Interviewer: The site on this IrrE N-terminal-like domain-containing protein is mostly helical, with small and hydrophobic side chains set among polar and charged ones. How does a nanobody cover the greasy parts while satisfying the rest?

The target is: MITQEFIIDRRYWKVYVYYDVTSKNATEIVTKLHEIGLPRSYIASAYATLNSNKLNQGLTQTNNRYKTSVIVFTKTSNASQFINSFVHEIGHLSNHIAVTYNLDLNGEEVQYIAGDIAQQMFKRCHTLMCDYCREY

The starting nanobody is: EVKLVESGGGLVQPGGSLRLSCAASGSLSGFLLVGWYRQTPGKQRDLVADILTGGVANYGDSVKGRFTISRDNTKNTVYLQMNSLKPEDTAVYYCYGIDTSENEYWGQGTQVTVSS

In silico complex, binder last:
């Protein structure tokens, strides 16, 4: 499992990211979800998903009151599947932030937020975007 | 059928202590999370404390530092130690759990009254 944390947009949105997750990591991740105060049904649903050990799954969970999110990527079958999940989960996070700040979902600011998230995540996940790198 | 049964409620003076117990009719190991909510008349149920299967606890702001949740998997029981009790802690305390299959469980409630 690869982990990362960062703050988005100097606007104090805290993000925790877990990459290459298997069921062995489920307890650690649900502990983080519990710590950030997510609804207990969401924690149980996340546990069920992570404990299933299914490939190519992603989740994005947000507590907008505390401006804190957790993103999870389970183990992916190849780089293109990881990239698919990467874009999908960033889309969720940028929308959660946009809704919290009442931004125009069709506007440019949401797109810049998504790009900033991607740029920050790339620092830790770039090897997952390369099939050769994943083998090593 | 899994049931949660509370005990240990009662009347106590301000500054006093009580320990609530929640016994599970099945194994606690089947629960992802167990804990306590409380409700005063005319208000919604509020989180008091809960504990994950790994032992990590979370507390409501009004009870942090005064209440301690623990679990004993050998006795299939969750405890709430309530210290430095205040009149504001007067409520019905409900045991709550959610299992790894996402089923939710509520106890019948136990009355706690803090009064001089």
């Amino acid at each position: 499992m690869i982990t990362q944390e960062f703050i988005i947009d100097r606007r104090y949105w805290k993000v925790y990211v877990y990459y290459d997750v298997t069921s062995k990591n489920a307890t650690e991740i649900v502990t983080k979800l519990h710590e950030i105060g997510l609804p207990r049904s969401y924690i149980a649903s996340a546990y069920a998903t992570l404990n299933s050990n299914k490939l190519n799954q992603g989740l994005t969970q947000t507590n907008n009151r505390y401006k804190t999110s957790v993103i999870v990527f389970t183990k992916t079958s190849n780089a293109s599947q990881f990239i698919n999940s990467f874009v999908h989960e960033i889309g969720h996070l940028s929308n959660h932030i946009a809704v919290t700040y009442n931004l125009d979902l069709n506007g440019e600011e949401v797109q810049y937020i998504a790009g900033d998230i991607a740029q920050q995540m790339f620092k830790r996940c770039h090897t997952l975007m390369c099939d050769y790198c994943r083998e090593y | 059928e899994v049931k949660l049964v509370e005990s240990g409620g009662g009347l106590v003076q301000p500054g006093g202590s009580l320990r609530l117990s929640c016994a599970a009719s099945g194994s606690l190991s089947g629960f992802l999370l167990v804990g306590w909510y409380r409700q005063t008349p005319g208000k919604q149920r509020d989180l008091v404390a809960d504990i994950l299967t790994g032992g990590v606890a979370n507390y409501g702001d009004s009870v942090k530092g005064r209440f301690t949740i623990s679990r004993d998997n050998t006795k299939n029981t969750v405890y709430l130690q309530m210290n430095s009790l205040k009149p504001e802690d007067t409520a019905v305390y409900y045991c709550y759990g959610i299992d790894t299959s996402e089923n939710e469980y509520w106890g019948q409630g136990t009355q706690v009254t803090v009064s001089s």

Designer: Every structure and outcome here is a computed prediction, with no laboratory measurement behind it. Numbering runs sequentially along each chain, without an antibody scheme. At the start, the binder's CDR1 and CDR3 lie against target residues from R40 to Y47, while CDR2 covers T31 and H34 and reaches R40.

Interviewer: What happens in the first round, with E102L in CDR3?

Designer: It scores far below the starting design, which remains the running best. E102 rests against the target's A44 and S45, and with leucine no reliable binding arrangement emerges. This edge may prefer a polar group, though glutamate shows no salt bridge or hydrogen bond to explain that.

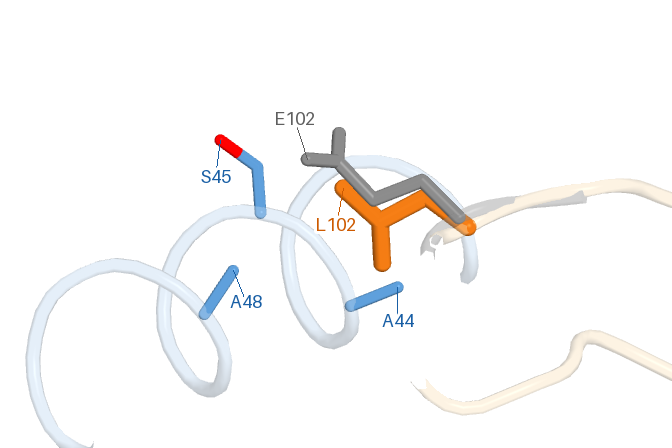
E102L is overlaid on the earlier pose near target A44, S45 and A48, with the old side chain gray, the new one orange and target residues blue. The close-ups each come from a single predicted structure, whose polar contacts are dashed; the text counts only contacts that most of the models share.

Interviewer: And L33Q, in CDR1?

Designer: That is predicted to be severely damaging. L33 leans on the target's R40, whereas the glutamine variant has no dependable placement. Arginine offers a hydrocarbon stem and a flat face, which a nonpolar neighbor probably suits better than an amide.

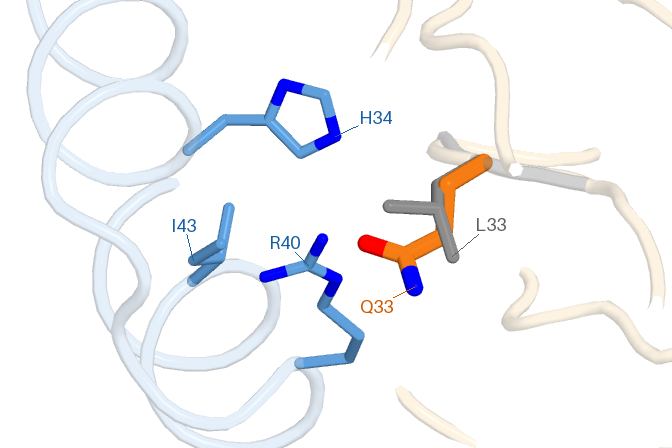
L33Q is overlaid on the earlier pose beside target H34, R40 and I43.

Interviewer: What about L32A, next door?

Designer: It underperforms badly in silico. L32 covers a hydrophobic patch formed by the target's I43, A44 and Y47. Alanine's methyl presumably cannot fill that space, and the predicted complex becomes uncertain.

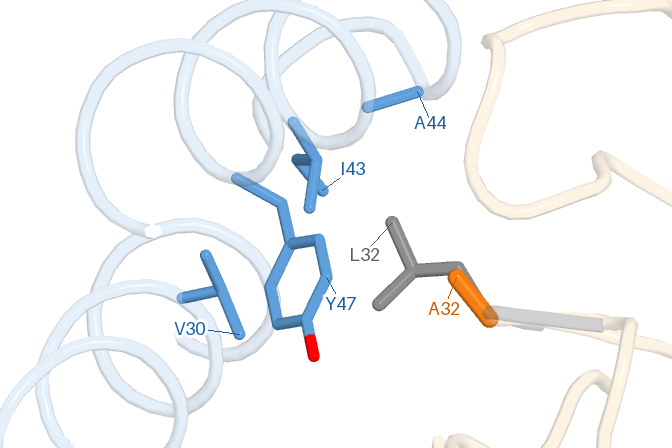
L32A is shown on the earlier pose with target V30, I43, A44 and Y47.

Interviewer: How do L52K in CDR2 and Y96E in CDR3 fare together?

Designer: The pair scores far below the running best. L52 sits against the target's T31 and H34, and Y96 against R40, but the variant cannot be positioned with confidence. Burying new charges could be costly, even with glutamate near arginine, although neither mutation can be singled out.

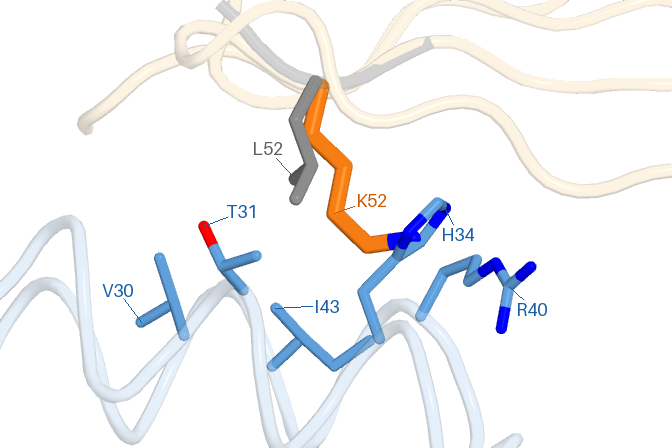
L52K is overlaid on the earlier pose among target V30, T31, H34, R40 and I43.

Interviewer: What does T100N do in CDR3?

Designer: The prediction is that it does heavy damage. T100 touches the target's Y47, and asparagine leaves the docking unresolved. Threonine's methyl may suit that ring better than an amide, or its branching may help shape the loop.

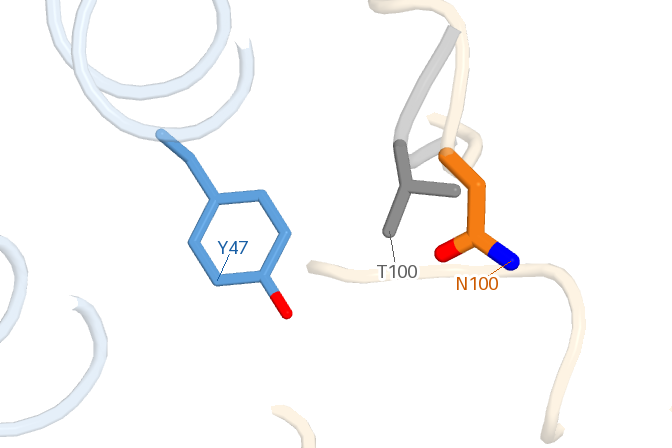
T100N is shown on the earlier pose next to target Y47.

Interviewer: Back at position 33, what about L33F?

Designer: It outperforms the starting design in silico and becomes the running best. F33 keeps leucine's contact with the target's R40, and the binder's I98 now reaches that arginine too. An aromatic ring can lie along arginine's stem or positive face, so I infer a snugger enclosure, consistent with glutamine's poor showing.

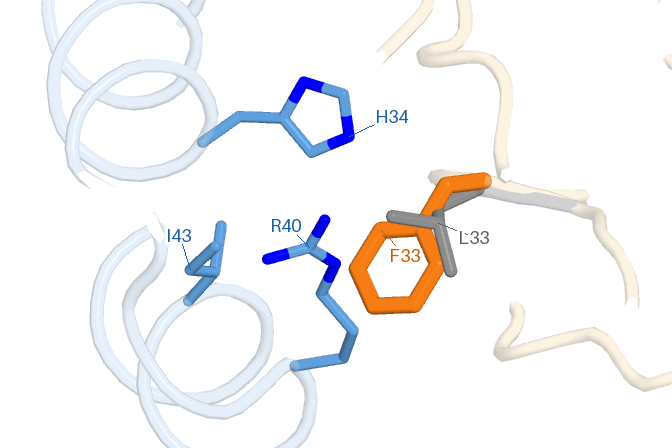
L33F is shown with target H34, R40 and I43.

Interviewer: And E102Y on that background?

Designer: It scores far below the running best. Glutamate's contacts with the target's A44 and S45 give way to an indeterminate pose. Leucine and tyrosine both remove the negative charge, which may matter, though the contacts do not reveal why.

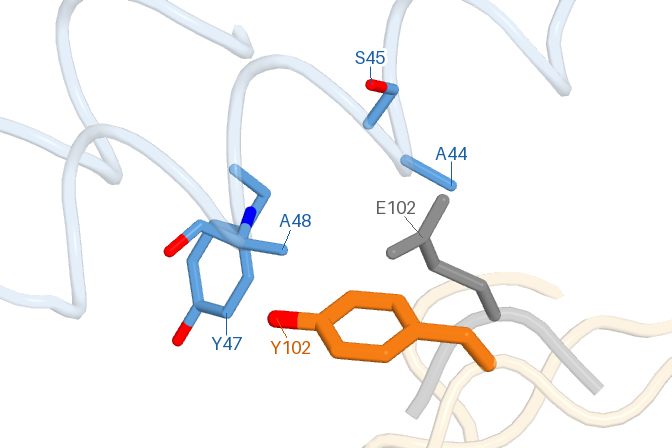
E102Y is overlaid on the earlier pose near target A44, S45, Y47 and A48.

Interviewer: What comes of G54W, in CDR2?

Designer: It is predicted to be strongly advantageous, and the running best now carries F33 and W54. Glycine makes no consistent contact. Tryptophan settles against the target's T27, V30 and Y47 and hydrogen-bonds to T31, while the binder's L52 lets go of T31. The indole seems to cover unused surface while also satisfying a polar group.

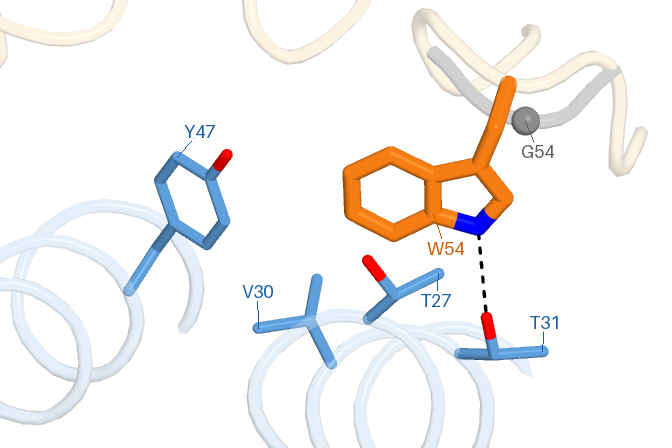
G54W is shown with target T27, V30, T31 and Y47.

Interviewer: How about L32I together with D50Y, in CDR2?

Designer: They underperform by a wide margin in silico. L32 covers the target's I43, A44 and Y47, while D50 touches and hydrogen-bonds to H34 and forms a salt bridge with R40. The variant finds no convincing fit. Altered branching or the lost carboxylate could be responsible, and this round cannot separate them.

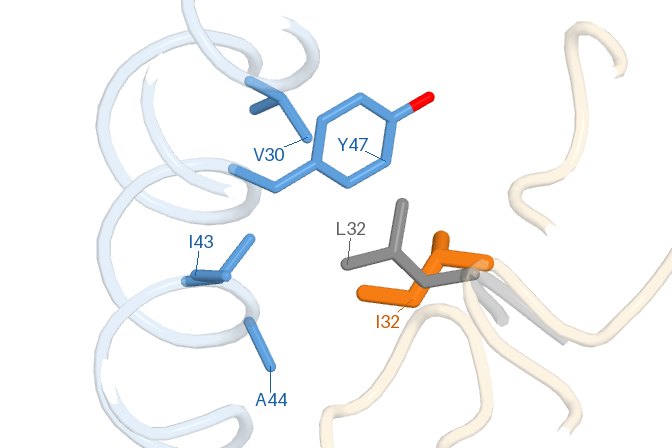
L32I is overlaid on the earlier pose with target V30, I43, A44 and Y47.

Interviewer: And T53S, also in CDR2?

Designer: It is predicted to be tolerated, scoring about level, so the running best keeps threonine. Neither residue touches the target consistently, which probably explains why losing a methyl matters so little.

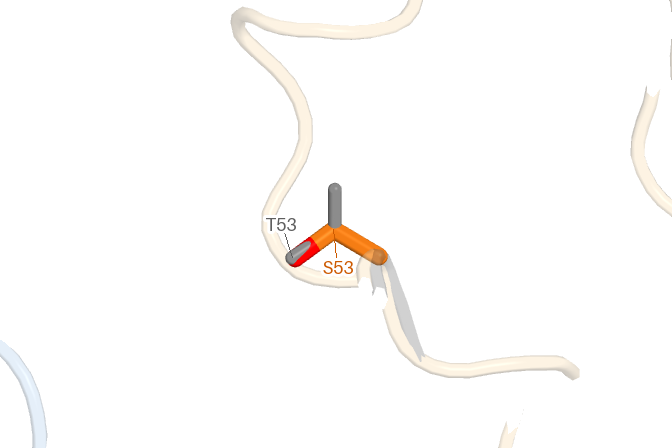
T53S is shown with no target residue near enough to draw.

Interviewer: What does D50Y do alone?

Designer: It scores far below the running best. Aspartate's links to the target's H34 and R40 are replaced by no trustworthy arrangement, perhaps because tyrosine is both uncharged and too bulky. This mutation could account for the earlier pair's result, leaving the effect of L32I unknown.

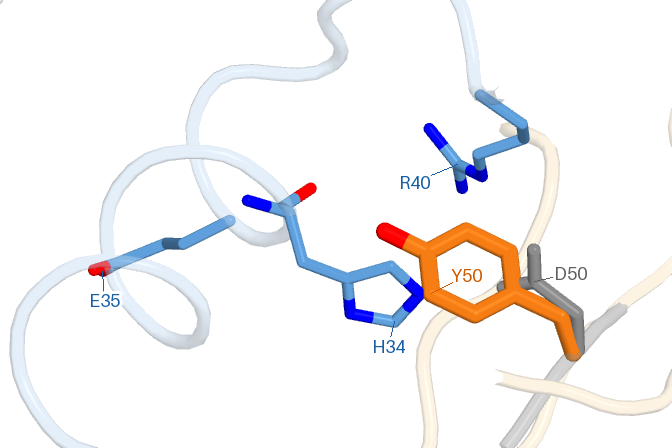
D50Y is shown on the earlier pose beside target H34, E35 and R40.

Interviewer: What about V56T in CDR2 with I98T in CDR3?

Designer: That combination is predicted to be damaging, though less drastically. T56 still meets the target's T31, as valine does. I98 lies against R40 and A44, but T98 only grazes A44. The lost hydrophobic cover is my suspect, although neither mutation appears alone.

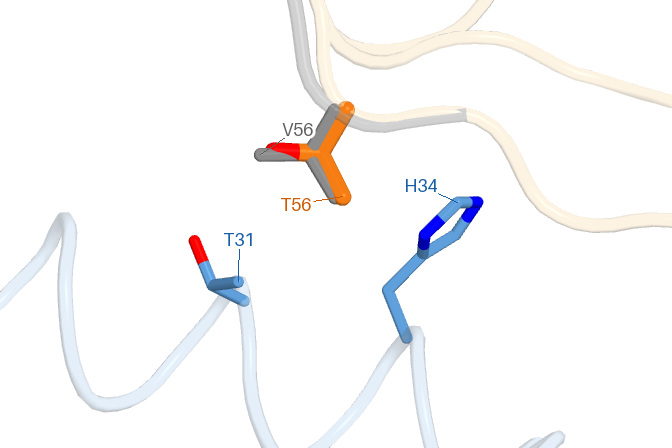
V56T is shown with target T31 and H34.

Interviewer: And V56S with N58R, both in CDR2?

Designer: They score about the same as the running best and are not carried forward. Where valine rests on the target's T31, serine merely brushes T31 and H34. In the running best, N58 touches the target's H34 and hydrogen-bonds to its backbone. R58 also touches and hydrogen-bonds to H34, and adds a bond to the backbone of target L38.

Elsewhere, the binder's F33 reaches I43, and its framework Y37 contacts and hydrogen-bonds to R40, but D50 loses its salt bridge. Gains and losses appear to cancel, so that bridge may be replaceable.

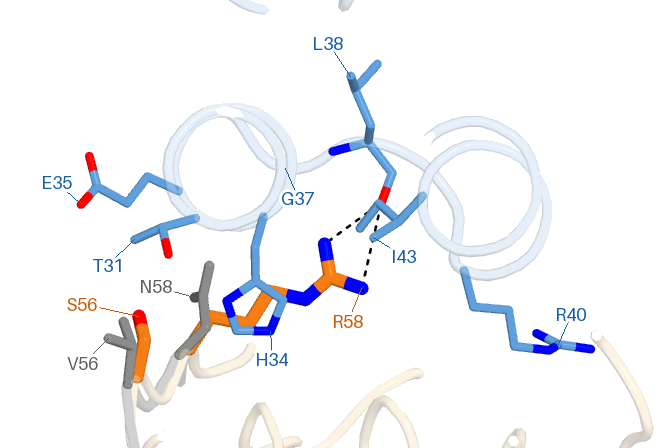
N58R and V56S are shown with target T31, H34, E35, G37, L38, R40 and I43.

Interviewer: How does F33Q with E102N come out?

Designer: In silico, it underperforms severely. F33 lies on the target's R40 and E102 on A44 and S45, while the variant has no settled pose. Glutamine at 33 is already damaging in the starting design, so asparagine's share is unclear.

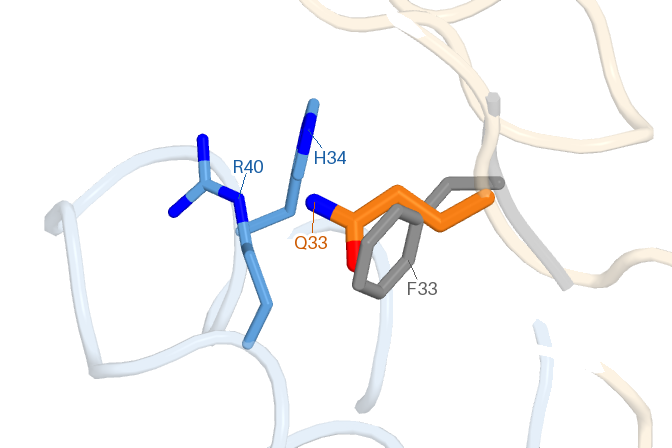
F33Q is overlaid on the earlier pose near target H34 and R40.

Interviewer: What happens with V56H and N58Y?

Designer: The pair scores above the running best and takes its place. H56 keeps valine's contact with the target's T31. Y58 gives up asparagine's backbone hydrogen bond but spreads across the target's H34, G37 and R40. The binder's F33 also gains I43, L52 gains V30, and framework D61 forms a salt bridge with target R65. Broader aromatic coverage is a plausible cause, but the credit belongs to the pair.

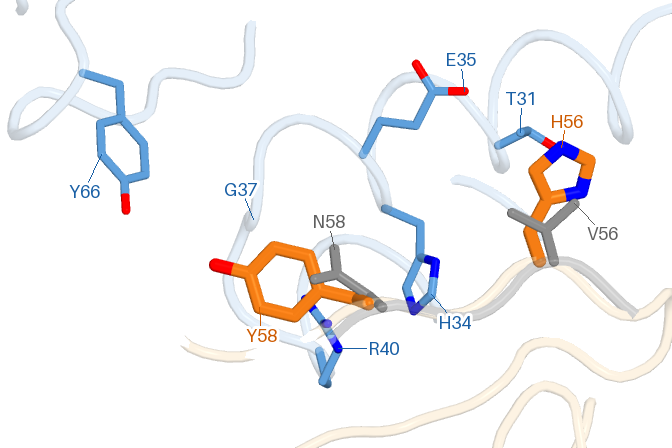
N58Y and V56H are shown with target T31, H34, E35, G37, R40 and Y66.

Interviewer: Which design is best overall?

Designer: The one carrying L33F, G54W, V56H and N58Y. It scores far above the start and has a confidently predicted interface, which includes a hydrogen bond from binder D61 to target Y66.

Its sequence is: EVKLVESGGGLVQPGGSLRLSCAASGSLSGFLFVGWYRQTPGKQRDLVADILTWGHAYYGDSVKGRFTISRDNTKNTVYLQMNSLKPEDTAVYYCYGIDTSENEYWGQGTQVTVSS

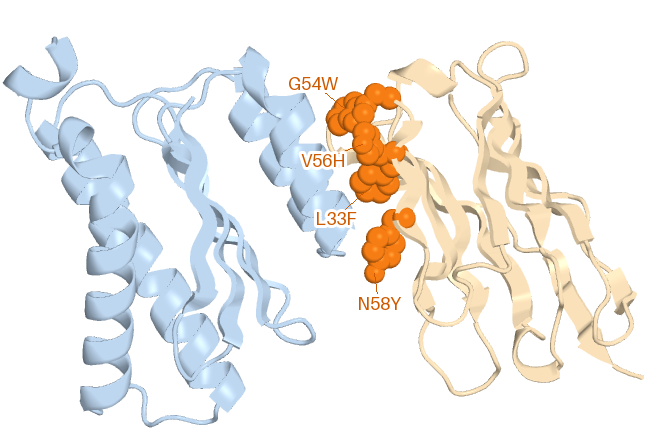
The final complex shows the target in pale blue, the binder in pale orange and side chains that differ from the start as orange spheres.

Interviewer: So what does this target want from a binder?

Designer: The predictions favor nonpolar and aromatic cover around a small polar network. On the binder, that means leucine at 32 over the target's I43, A44 and Y47, phenylalanine at 33 against R40, and tryptophan at 54 across T27, V30, T31 and Y47. They favor keeping D50 between the target's H34 and R40, T100 against Y47, and E102 beside A44 and S45. Evidence from paired mutations supports H56 with Y58, and retaining L52, Y96 and I98.

They disfavor alanine at 32, amides at 33 or 100, tyrosine at 50, leucine or tyrosine at 102, and charges at 52 and 96 together. The modelled gains come with added aromatic rings, placed where the existing packing and polar anchors can stay intact.